Biochemist: How does an antibody grip a site where a few hydrophobic side chains lie among many acidic ones, across two helices and their connecting loop? The target is a protein annotated with membrane fusogenic activity.

Target: MDLHVIMRRVHNTFADNGGQDEIRNVVNRLQKACASLQADMKKLESSIDTHMDGQTHDAFIERIEQLEKKRRRIEEKITILKGTVN

Starting antibody Fv: VH: EVQLVESGGGLVQPGRSLRLSCTASGFPLHFFPMSWVRQAPGKGLEWVAEINTEKNGGHTEYAESVKGRFTISRDDSKSIVYLQMNSLRTEDTALYYCTRVHRYRTRSSERPYRKMRVWGKGTTVTVSS VL: DIQMTQSPSSVSASVGDRVTITCRASQSISNYLNWYQQKPGKAPKLLIYAASSLYSGVPSRFSGSGSGTDFTLTISSLQPEDFASYFCQQDYSSPLTFGGGTKVEME

The two are predicted to dock like this:
Amino acid sequence: MDLHVIMRRVHNTFADNGGQDEIRNVVNRLQKACASLQADMKKLESSIDTHMDGQTHDAFIERIEQLEKKRRRIEEKITILKGTVN
Amino acid sequence: EVQLVESGGGLVQPGRSLRLSCTASGFPLHFFPMSWVRQAPGKGLEWVAEINTEKNGGHTEYAESVKGRFTISRDDSKSIVYLQMNSLRTEDTALYYCTRVHRYRTRSSERPYRKMRVWGKGTTVTVSS
Amino acid sequence: DIQMTQSPSSVSASVGDRVTITCRASQSISNYLNWYQQKPGKAPKLLIYAASSLYSGVPSRFSGSGSGTDFTLTISSLQPEDFASYFCQQDYSSPLTFGGGTKVEME
């Protein structure tokens, strides 16, 4: 999901009587995306329990780090959006 | 950006206590064993303590020089590792690094490898009268 | 506990020199040996693991060899950024132990 598109939609929605509900729907979709990323990281973590050389092990860890970076970016946007909804 | 940030260092008198914190960011802490390594001024590196993951029993290990005085612990929900240092001595004076340990096995080895891949910048502990 | 004896404690060298650092374990540790580089005021950085495996992004002028009790780190052609201290560390058994370090300094 493209965060830039989401943020633009939030700005356009704020002038609307339904804007609070649309923002809450966007937050829900972002929360589901975070849960999906956490599930993907858990799957990679359990795959590391198989025997592998040190280079392959480090590559799996790098992938986990990439997914965590993505998850954190989404959490930051969730925080911003929650701050705009009382 | 994978980062470890140590805090809680300072100047203390012998016999006192100090608690170090290591805040992890950019990775899921619960997946990794974590350790503390110290370096006295102008000296080499000394492994101090290590804590395994909860999945592997949360087992702790200590260097003989600190056993009974130091306690390593982790709070994975807050992404923090702690080192409680009691009964501090002047020889505990050092820069304390937090490290993320990469633990793995190969097909040809039953014994796991442990490499310290990620290091913080350290926090200084000075024990002096 | 496994003692790691590292030599020399320091070496003076020039850019382009071949530098060899040795590390001896007090008992056999198979290939459970890591090498770290530390520059002044900085945290250590992993160079080599499992005695001879070069960590990703580390220049190929670094190499490690050995098994059992005797290990060697070699810098084939010293570069200005290689002036630093180097530490071996065994990961065969707890407590994990480091060698005393080797300071590589400009002649």
């Amino acid at each position: 999901m493209d965060l830039h598109v989401i943020m633009r939609r939030v700005h356009n929605t704020f002038a609307d009587n339904g804007g609070q509900d649309e923002i809450r729907n966007v937050v829900n979709r972002l929360q589901k995306a975070c849960a999906s990323l956490q599930a993907d990281m858990k799957k990679l973590e359990s795959s590391i329990d198989t025997h592998m050389d040190g280079q392959t092990h480090d590559a799996f860890i790098e992938r986990i780090e990439q997914l965590e970076k993505k998850r954190r970016r989404i959490e930051e946007k969730i925080t911003i959006l929650k701050g705009t909804v009382n | 950006e994978v980062q470890l940030v140590e805090s809680g260092g300072g100047l203390v008198q012998p016999g006192r206590s100090l608690r170090l914190s290591c805040t992890a960011s950019g990775f899921p802490l619960h997946f990794f064993p974590m350790s503390w390594v110290r370096q006295a001024p102008g000296k080499g590196l000394e492994w101090v303590a290590e804590i395994n993951t909860e999945k592997n029993g949360g087992h702790t290990e200590y260097a003989e020089s600190v056993k009974g005085r130091f306690t390593i612990s982790r709070d994975d929900s807050k992404s923090i590792v702690y080192l409680q240092m009691n009964s501090l001595r002047t020889e505990d004076t050092a820069l304390y690094y937090c490290t993320r340990v990469h633990r793995y096995r190969t097909r040809s080895s039953e014994r796991p490898y442990r490499k310290m891949r990620v290091w913080g910048k350290g926090t200084t502990v000075t024990v002096s009268s | 506990d496994i003692q790691m004896t590292q030599s020399p404690s320091s070496v003076s060298a020039s850019v382009g020199d071949r530098v060899t650092i040795t590390c001896r374990a007090s008992q056999s540790i198979s290939n459970y040996l890591n090498w770290y580089q530390q520059k002044p005021g900085k945290a250590p950085k992993l160079l080599i693991y499992a005695a001879s495996s070069l960590y990703s992004g580390v220049p190929s002028r670094f190499s490690g060899s050995g098994s059992g009790t005797d290990f060697t780190l070699t810098i084939s052609s010293l570069q200005p950024e290689d002036f630093a201290s180097y530490f071996c560390q065994q990961d065969y058994s707890s407590p994990l132990t480091f060698g005393g370090g080797t300071k590589v300094e400009m002649e």

Structural biologist: It has to cover the hydrophobic surface while leaving the carboxylates water or polar partners. All structures and binding effects here are computed, not measured. HC and LC mark the antibody's heavy and light chains, unprefixed residues are the target's, and numbering is sequential along each chain.

Biochemist: What does HC Pro28Met do in CDR-H1?

Structural biologist: It gives a predicted loss. The proline rests against Ile64 and Glu68 on a target helix, whereas the methionine variant cannot be placed reliably. A compact, rigid ring may suit this spot better than a flexible chain.

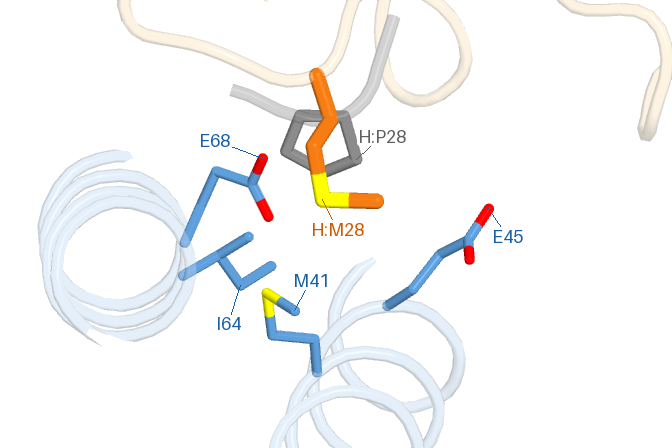
HC Pro28Met, with the old side chain gray, the new one orange, and target Met41, Glu45, Ile64 and Glu68 blue. The close-ups each come from a single predicted structure, whose polar contacts are dashed; the discussion ignores those that don't recur across predictions.

Biochemist: And HC Arg105Lys in CDR-H3 with LC Tyr55Gln in CDR-L2?

Structural biologist: The pair brings a predicted gain and becomes the working design. The lysine keeps the arginine's backbone hydrogen bond with Met52. The tyrosine only grazes Asp58, while glutamine hydrogen-bonds to it. Pairing an amide with that carboxylate plausibly helps, though this variant cannot separate the two substitutions.

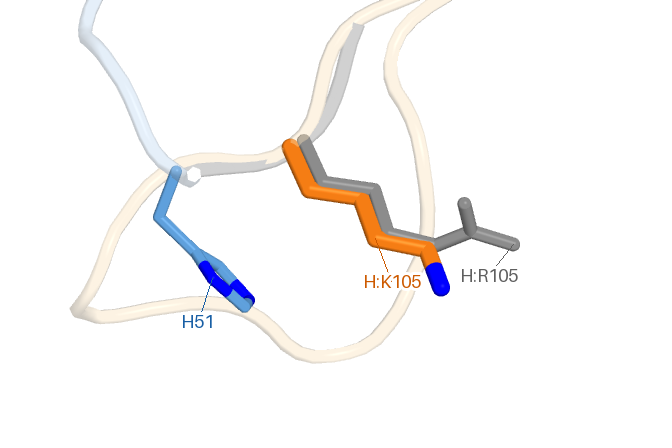
HC Arg105Lys beside target His51.

Biochemist: What about LC Tyr49Asn, in the framework?

Structural biologist: Predicted binding is about the same, and the working design keeps tyrosine. Its ring lies on Gly54, and it hydrogen-bonds to the backbone of target Gln55. Asparagine makes no lasting contact, and the bond from LC Gln55 to Asp58 also goes. The contacts don't explain why this costs so little.

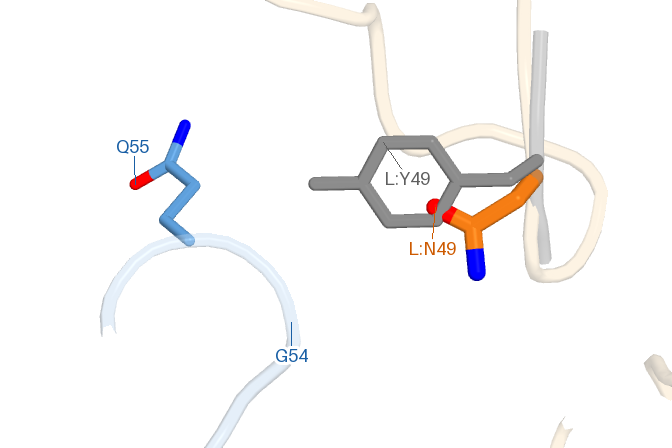
LC Tyr49Asn beside target Gly54 and Gln55.

Biochemist: How do HC Arg100Tyr and HC Thr106Tyr fare together in CDR-H3?

Structural biologist: The predicted loss is large. Beforehand, the arginine forms a salt bridge with Glu65 and the threonine sits against Asp53; afterward, no dependable pose emerges. Lost charge pairing, crowding by the rings, or both could be responsible.

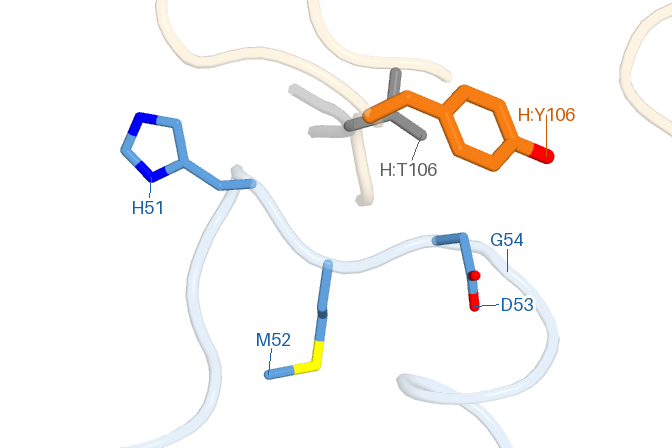
HC Thr106Tyr with target His51, Met52, Asp53 and Gly54.

Biochemist: And HC Arg107Ile, in CDR-H3, with LC Tyr49Trp?

Structural biologist: That is a predicted loss. Isoleucine settles against His51, which the arginine hardly reaches. Tryptophan covers target Gly54 and Gln55 but lacks tyrosine's hydrogen bond. Since asparagine gives up that bond with little effect, its absence is an incomplete explanation, and neither substitution can be singled out.

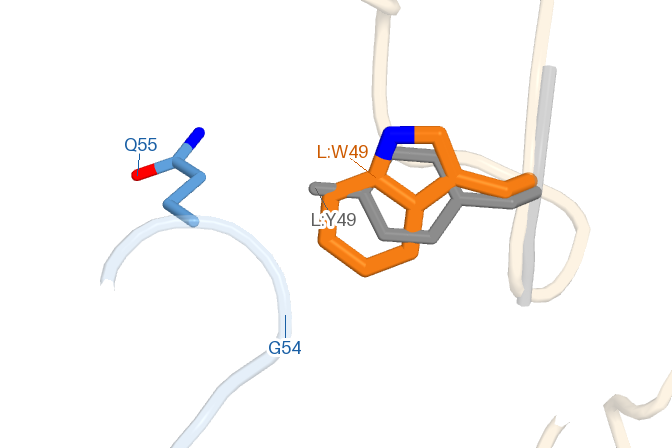
LC Tyr49Trp beside target Gly54 and Gln55.

Biochemist: What happens with HC Thr106Gly?

Structural biologist: The prediction is essentially unchanged, so threonine stays. Its contact with Asp53 gives way to a backbone hydrogen bond to His51, while HC Lys105 meets His51 and HC Arg107 meets Met52 and Asp53. The loop seems to trade one set of contacts for a comparable one.

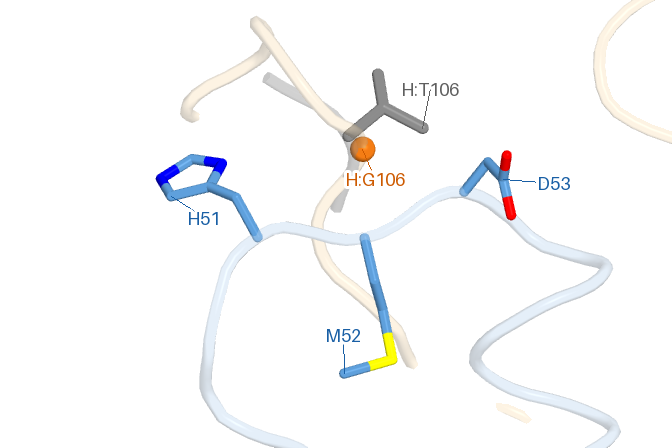
HC Thr106Gly with target His51, Met52 and Asp53.

Biochemist: And HC Tyr104Asp, in the same loop?

Structural biologist: A large loss is predicted. The tyrosine lies across Asp53, Gly54 and His57, where the target's loop enters a helix. With aspartate, the binding arrangement is uncertain. It probably suffers both from removing a broad ring and from bringing negative charge near Asp53.

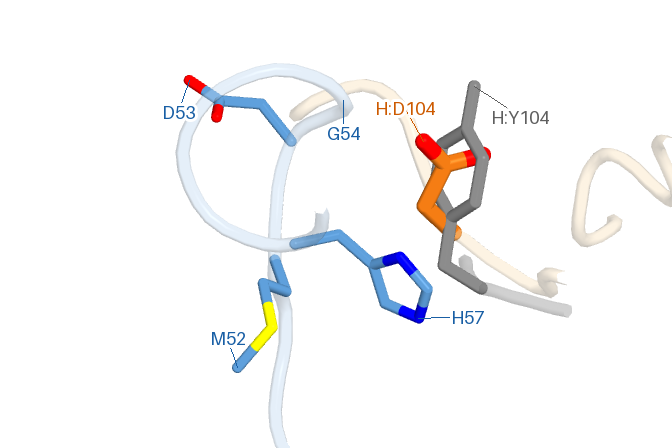
HC Tyr104Asp with target Met52, Asp53, Gly54 and His57.

Biochemist: What about HC Phe32Leu in CDR-H1?

Structural biologist: It yields a predicted gain and joins the working design. Leucine touches Ile61 as phenylalanine does, but now HC His30 reaches Glu45 and HC Phe31 also meets Ile61. The smaller hydrophobic side chain may let its neighbors settle closer to the helices.

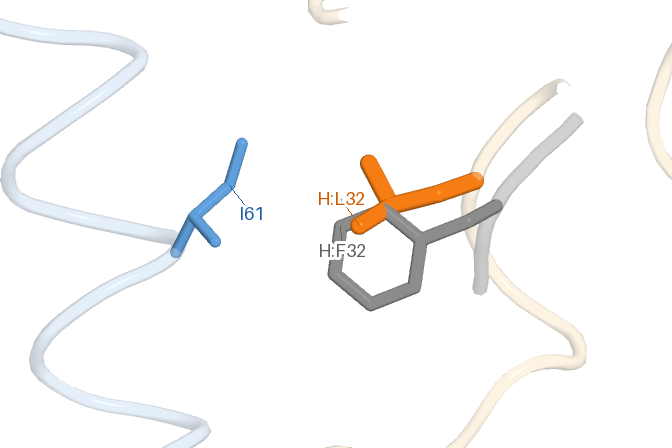
HC Phe32Leu beside target Ile61.

Biochemist: How does LC Tyr49Leu fare?

Structural biologist: It produces a large predicted loss. Tyrosine's contacts with target Gly54 and Gln55 give way to a complex that cannot be modelled with confidence. Given that asparagine is tolerated, a branched, wholly nonpolar side chain may be a poor neighbor for this stretch of polar backbone.

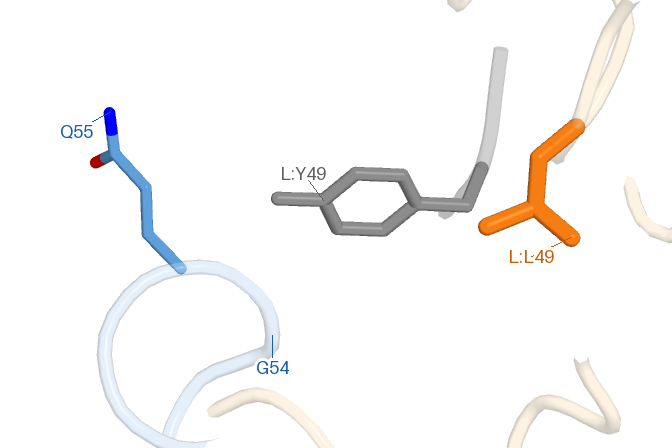
LC Tyr49Leu beside target Gly54 and Gln55.

Biochemist: And HC Lys105Arg, restoring the starting residue?

Structural biologist: Predicted binding holds level, and lysine stays. Arginine adds contact with His51, and HC Thr106 meets Asp53, but either residue makes the backbone bond with Met52. This suggests that the backbone matters most here, and that the earlier paired gain owes more to LC Tyr55Gln.

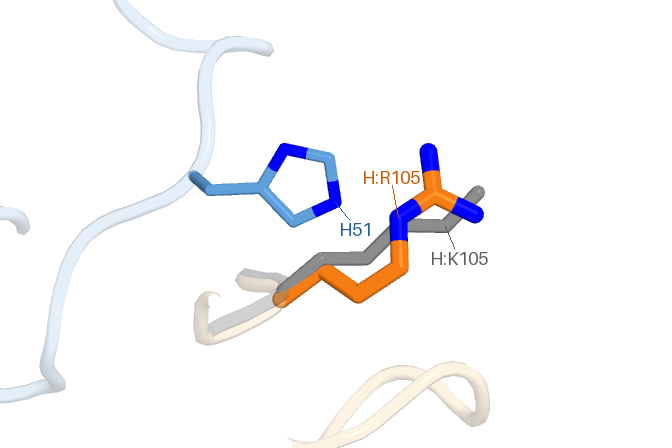
HC Lys105Arg beside target His51.

Biochemist: What do HC Phe27Arg and HC Pro28Tyr do together in CDR-H1?

Structural biologist: They come out as a predicted loss. The phenylalanine skims Glu65 and Glu68, and the arginine merely skims Glu68 and Arg72. Tyrosine keeps proline's partners and adds Met41 and Glu45, hydrogen-bonding to the latter, while HC Arg107 meets His51. These richer contacts don't explain the result; either substitution might disturb the loop's shape.

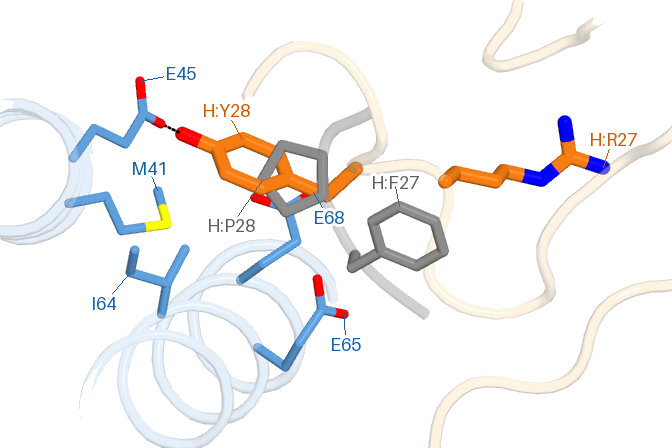
HC Pro28Tyr and HC Phe27Arg with target Met41, Glu45, Ile64, Glu65 and Glu68.

Biochemist: And HC Pro28Val alone?

Structural biologist: Again the prediction is a loss. Valine has no stable hold on Ile64 or Glu68, although HC Arg107 picks up His51. Because valine is close to proline in size, the ring's shape or its restraint on the backbone probably matters.

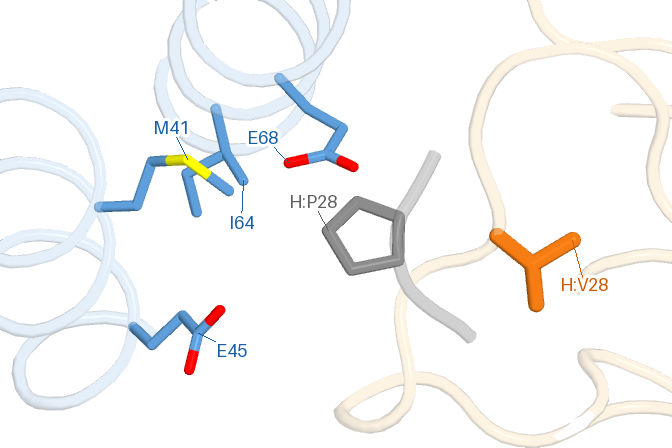
HC Pro28Val with target Met41, Glu45, Ile64 and Glu68.

Biochemist: What about HC Tyr104Gln?

Structural biologist: This variant shows a predicted loss. Glutamine keeps His57 but gives up Asp53 and Gly54. HC His102 also leaves His57, and LC Tyr49 loses its hydrogen bond, though HC Arg107 gains His51. As even an uncharged replacement falls short, the ring itself appears to support the surrounding interface.

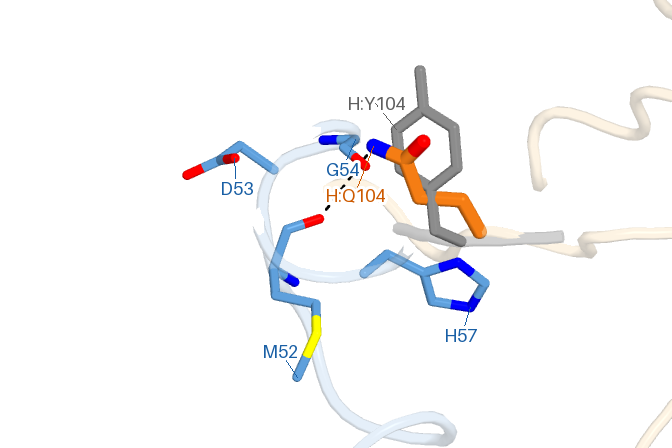
HC Tyr104Gln with target Met52, Asp53, Gly54 and His57.

Biochemist: How does HC Phe31Ile fare in CDR-H1?

Structural biologist: A gain is predicted, and the working design takes it up. Phenylalanine touches Glu45, Ile48, Ile61 and Ile64; isoleucine retains only Glu45 and Ile64. However, HC Asn56 in CDR-H2 now hydrogen-bonds to Asp49. Less bulk may allow the neighboring loop a better fit.

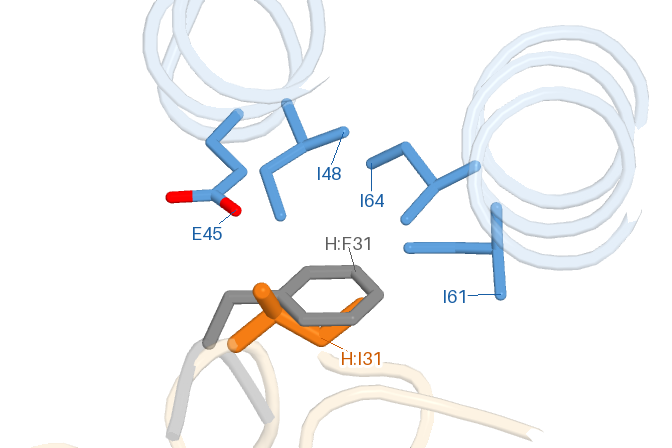
HC Phe31Ile with target Glu45, Ile48, Ile61 and Ile64.

Biochemist: And HC Arg100Ser?

Structural biologist: It leads to a predicted loss. Short, neutral serine finds no steady partner, so the salt bridge with Glu65 disappears, as does the backbone hydrogen bond between HC Arg103 and His57. Arginine's reach and charge likely help position CDR-H3.

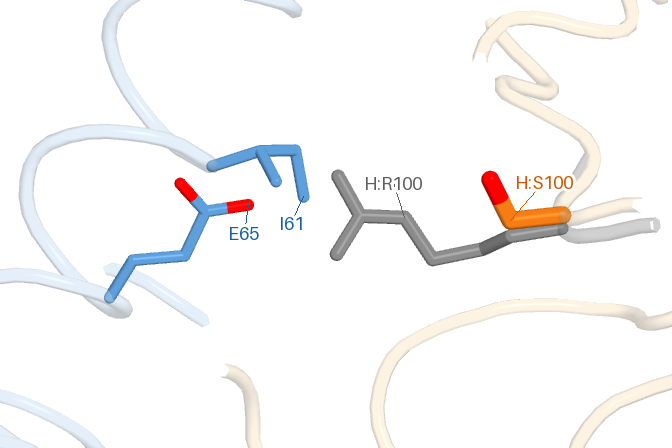
HC Arg100Ser with target Ile61 and Glu65.

Biochemist: What about HC Pro28Glu with HC Tyr104Ala?

Structural biologist: Together they cause a large predicted loss. In the working design, the proline touches Met41, Ile64 and Glu68, and the tyrosine covers Asp53, Gly54 and His57. The variant has no trustworthy pose. Glutamate may repel Glu68 and alanine may leave a gap, but their shares cannot be separated.

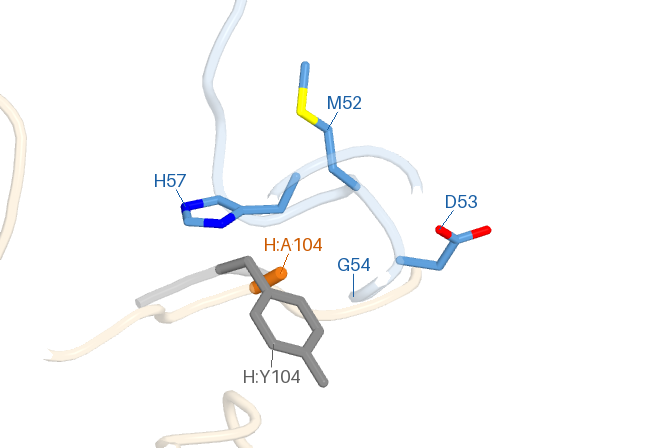
HC Tyr104Ala with target Met52, Asp53, Gly54 and His57.

Biochemist: Which design is best overall?

Structural biologist: The one carrying HC Phe31Ile, HC Phe32Leu, HC Arg105Lys and LC Tyr55Gln. Its predicted gain over the start is large, and its interface is modelled with confidence.

Final design: VH: EVQLVESGGGLVQPGRSLRLSCTASGFPLHILPMSWVRQAPGKGLEWVAEINTEKNGGHTEYAESVKGRFTISRDDSKSIVYLQMNSLRTEDTALYYCTRVHRYKTRSSERPYRKMRVWGKGTTVTVSS VL: DIQMTQSPSSVSASVGDRVTITCRASQSISNYLNWYQQKPGKAPKLLIYAASSLQSGVPSRFSGSGSGTDFTLTISSLQPEDFASYFCQQDYSSPLTFGGGTKVEME

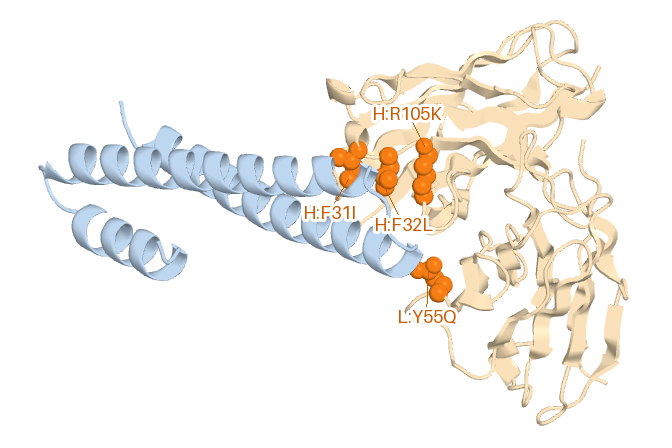
The whole final complex, with the target pale blue, the binder pale orange and side chains that differ from the start as orange spheres.

Biochemist: So what does this target want from a binder?

Structural biologist: The predictions favor compact hydrophobic side chains against the helices: HC Pro28, HC Ile31 and HC Leu32 over Met41, Ile61 and Ile64. At the target's loop they favor the aromatic ring of HC Tyr104, with lysine or arginine at HC 105 making the backbone bond to Met52. LC 49 accepts tyrosine or asparagine.

For the acidic residues, they favor positive charges and hydrogen-bond donors, notably HC Arg100 for Glu65 and probably LC Gln55 for Asp58. The final model also pairs HC His30 with Glu45, HC Lys55 and HC Asn56 with Asp49, and HC His102 and HC Lys115 with Asp58, though no variant tests those positions.

The predictions argue against replacing HC Pro28, HC Arg100 or HC Tyr104, putting leucine at LC 49, or adding carboxylates beside the target's own. Nor do they reward extra contact for its own sake: at HC 31 and HC 32, the smaller side chains are predicted to bind better.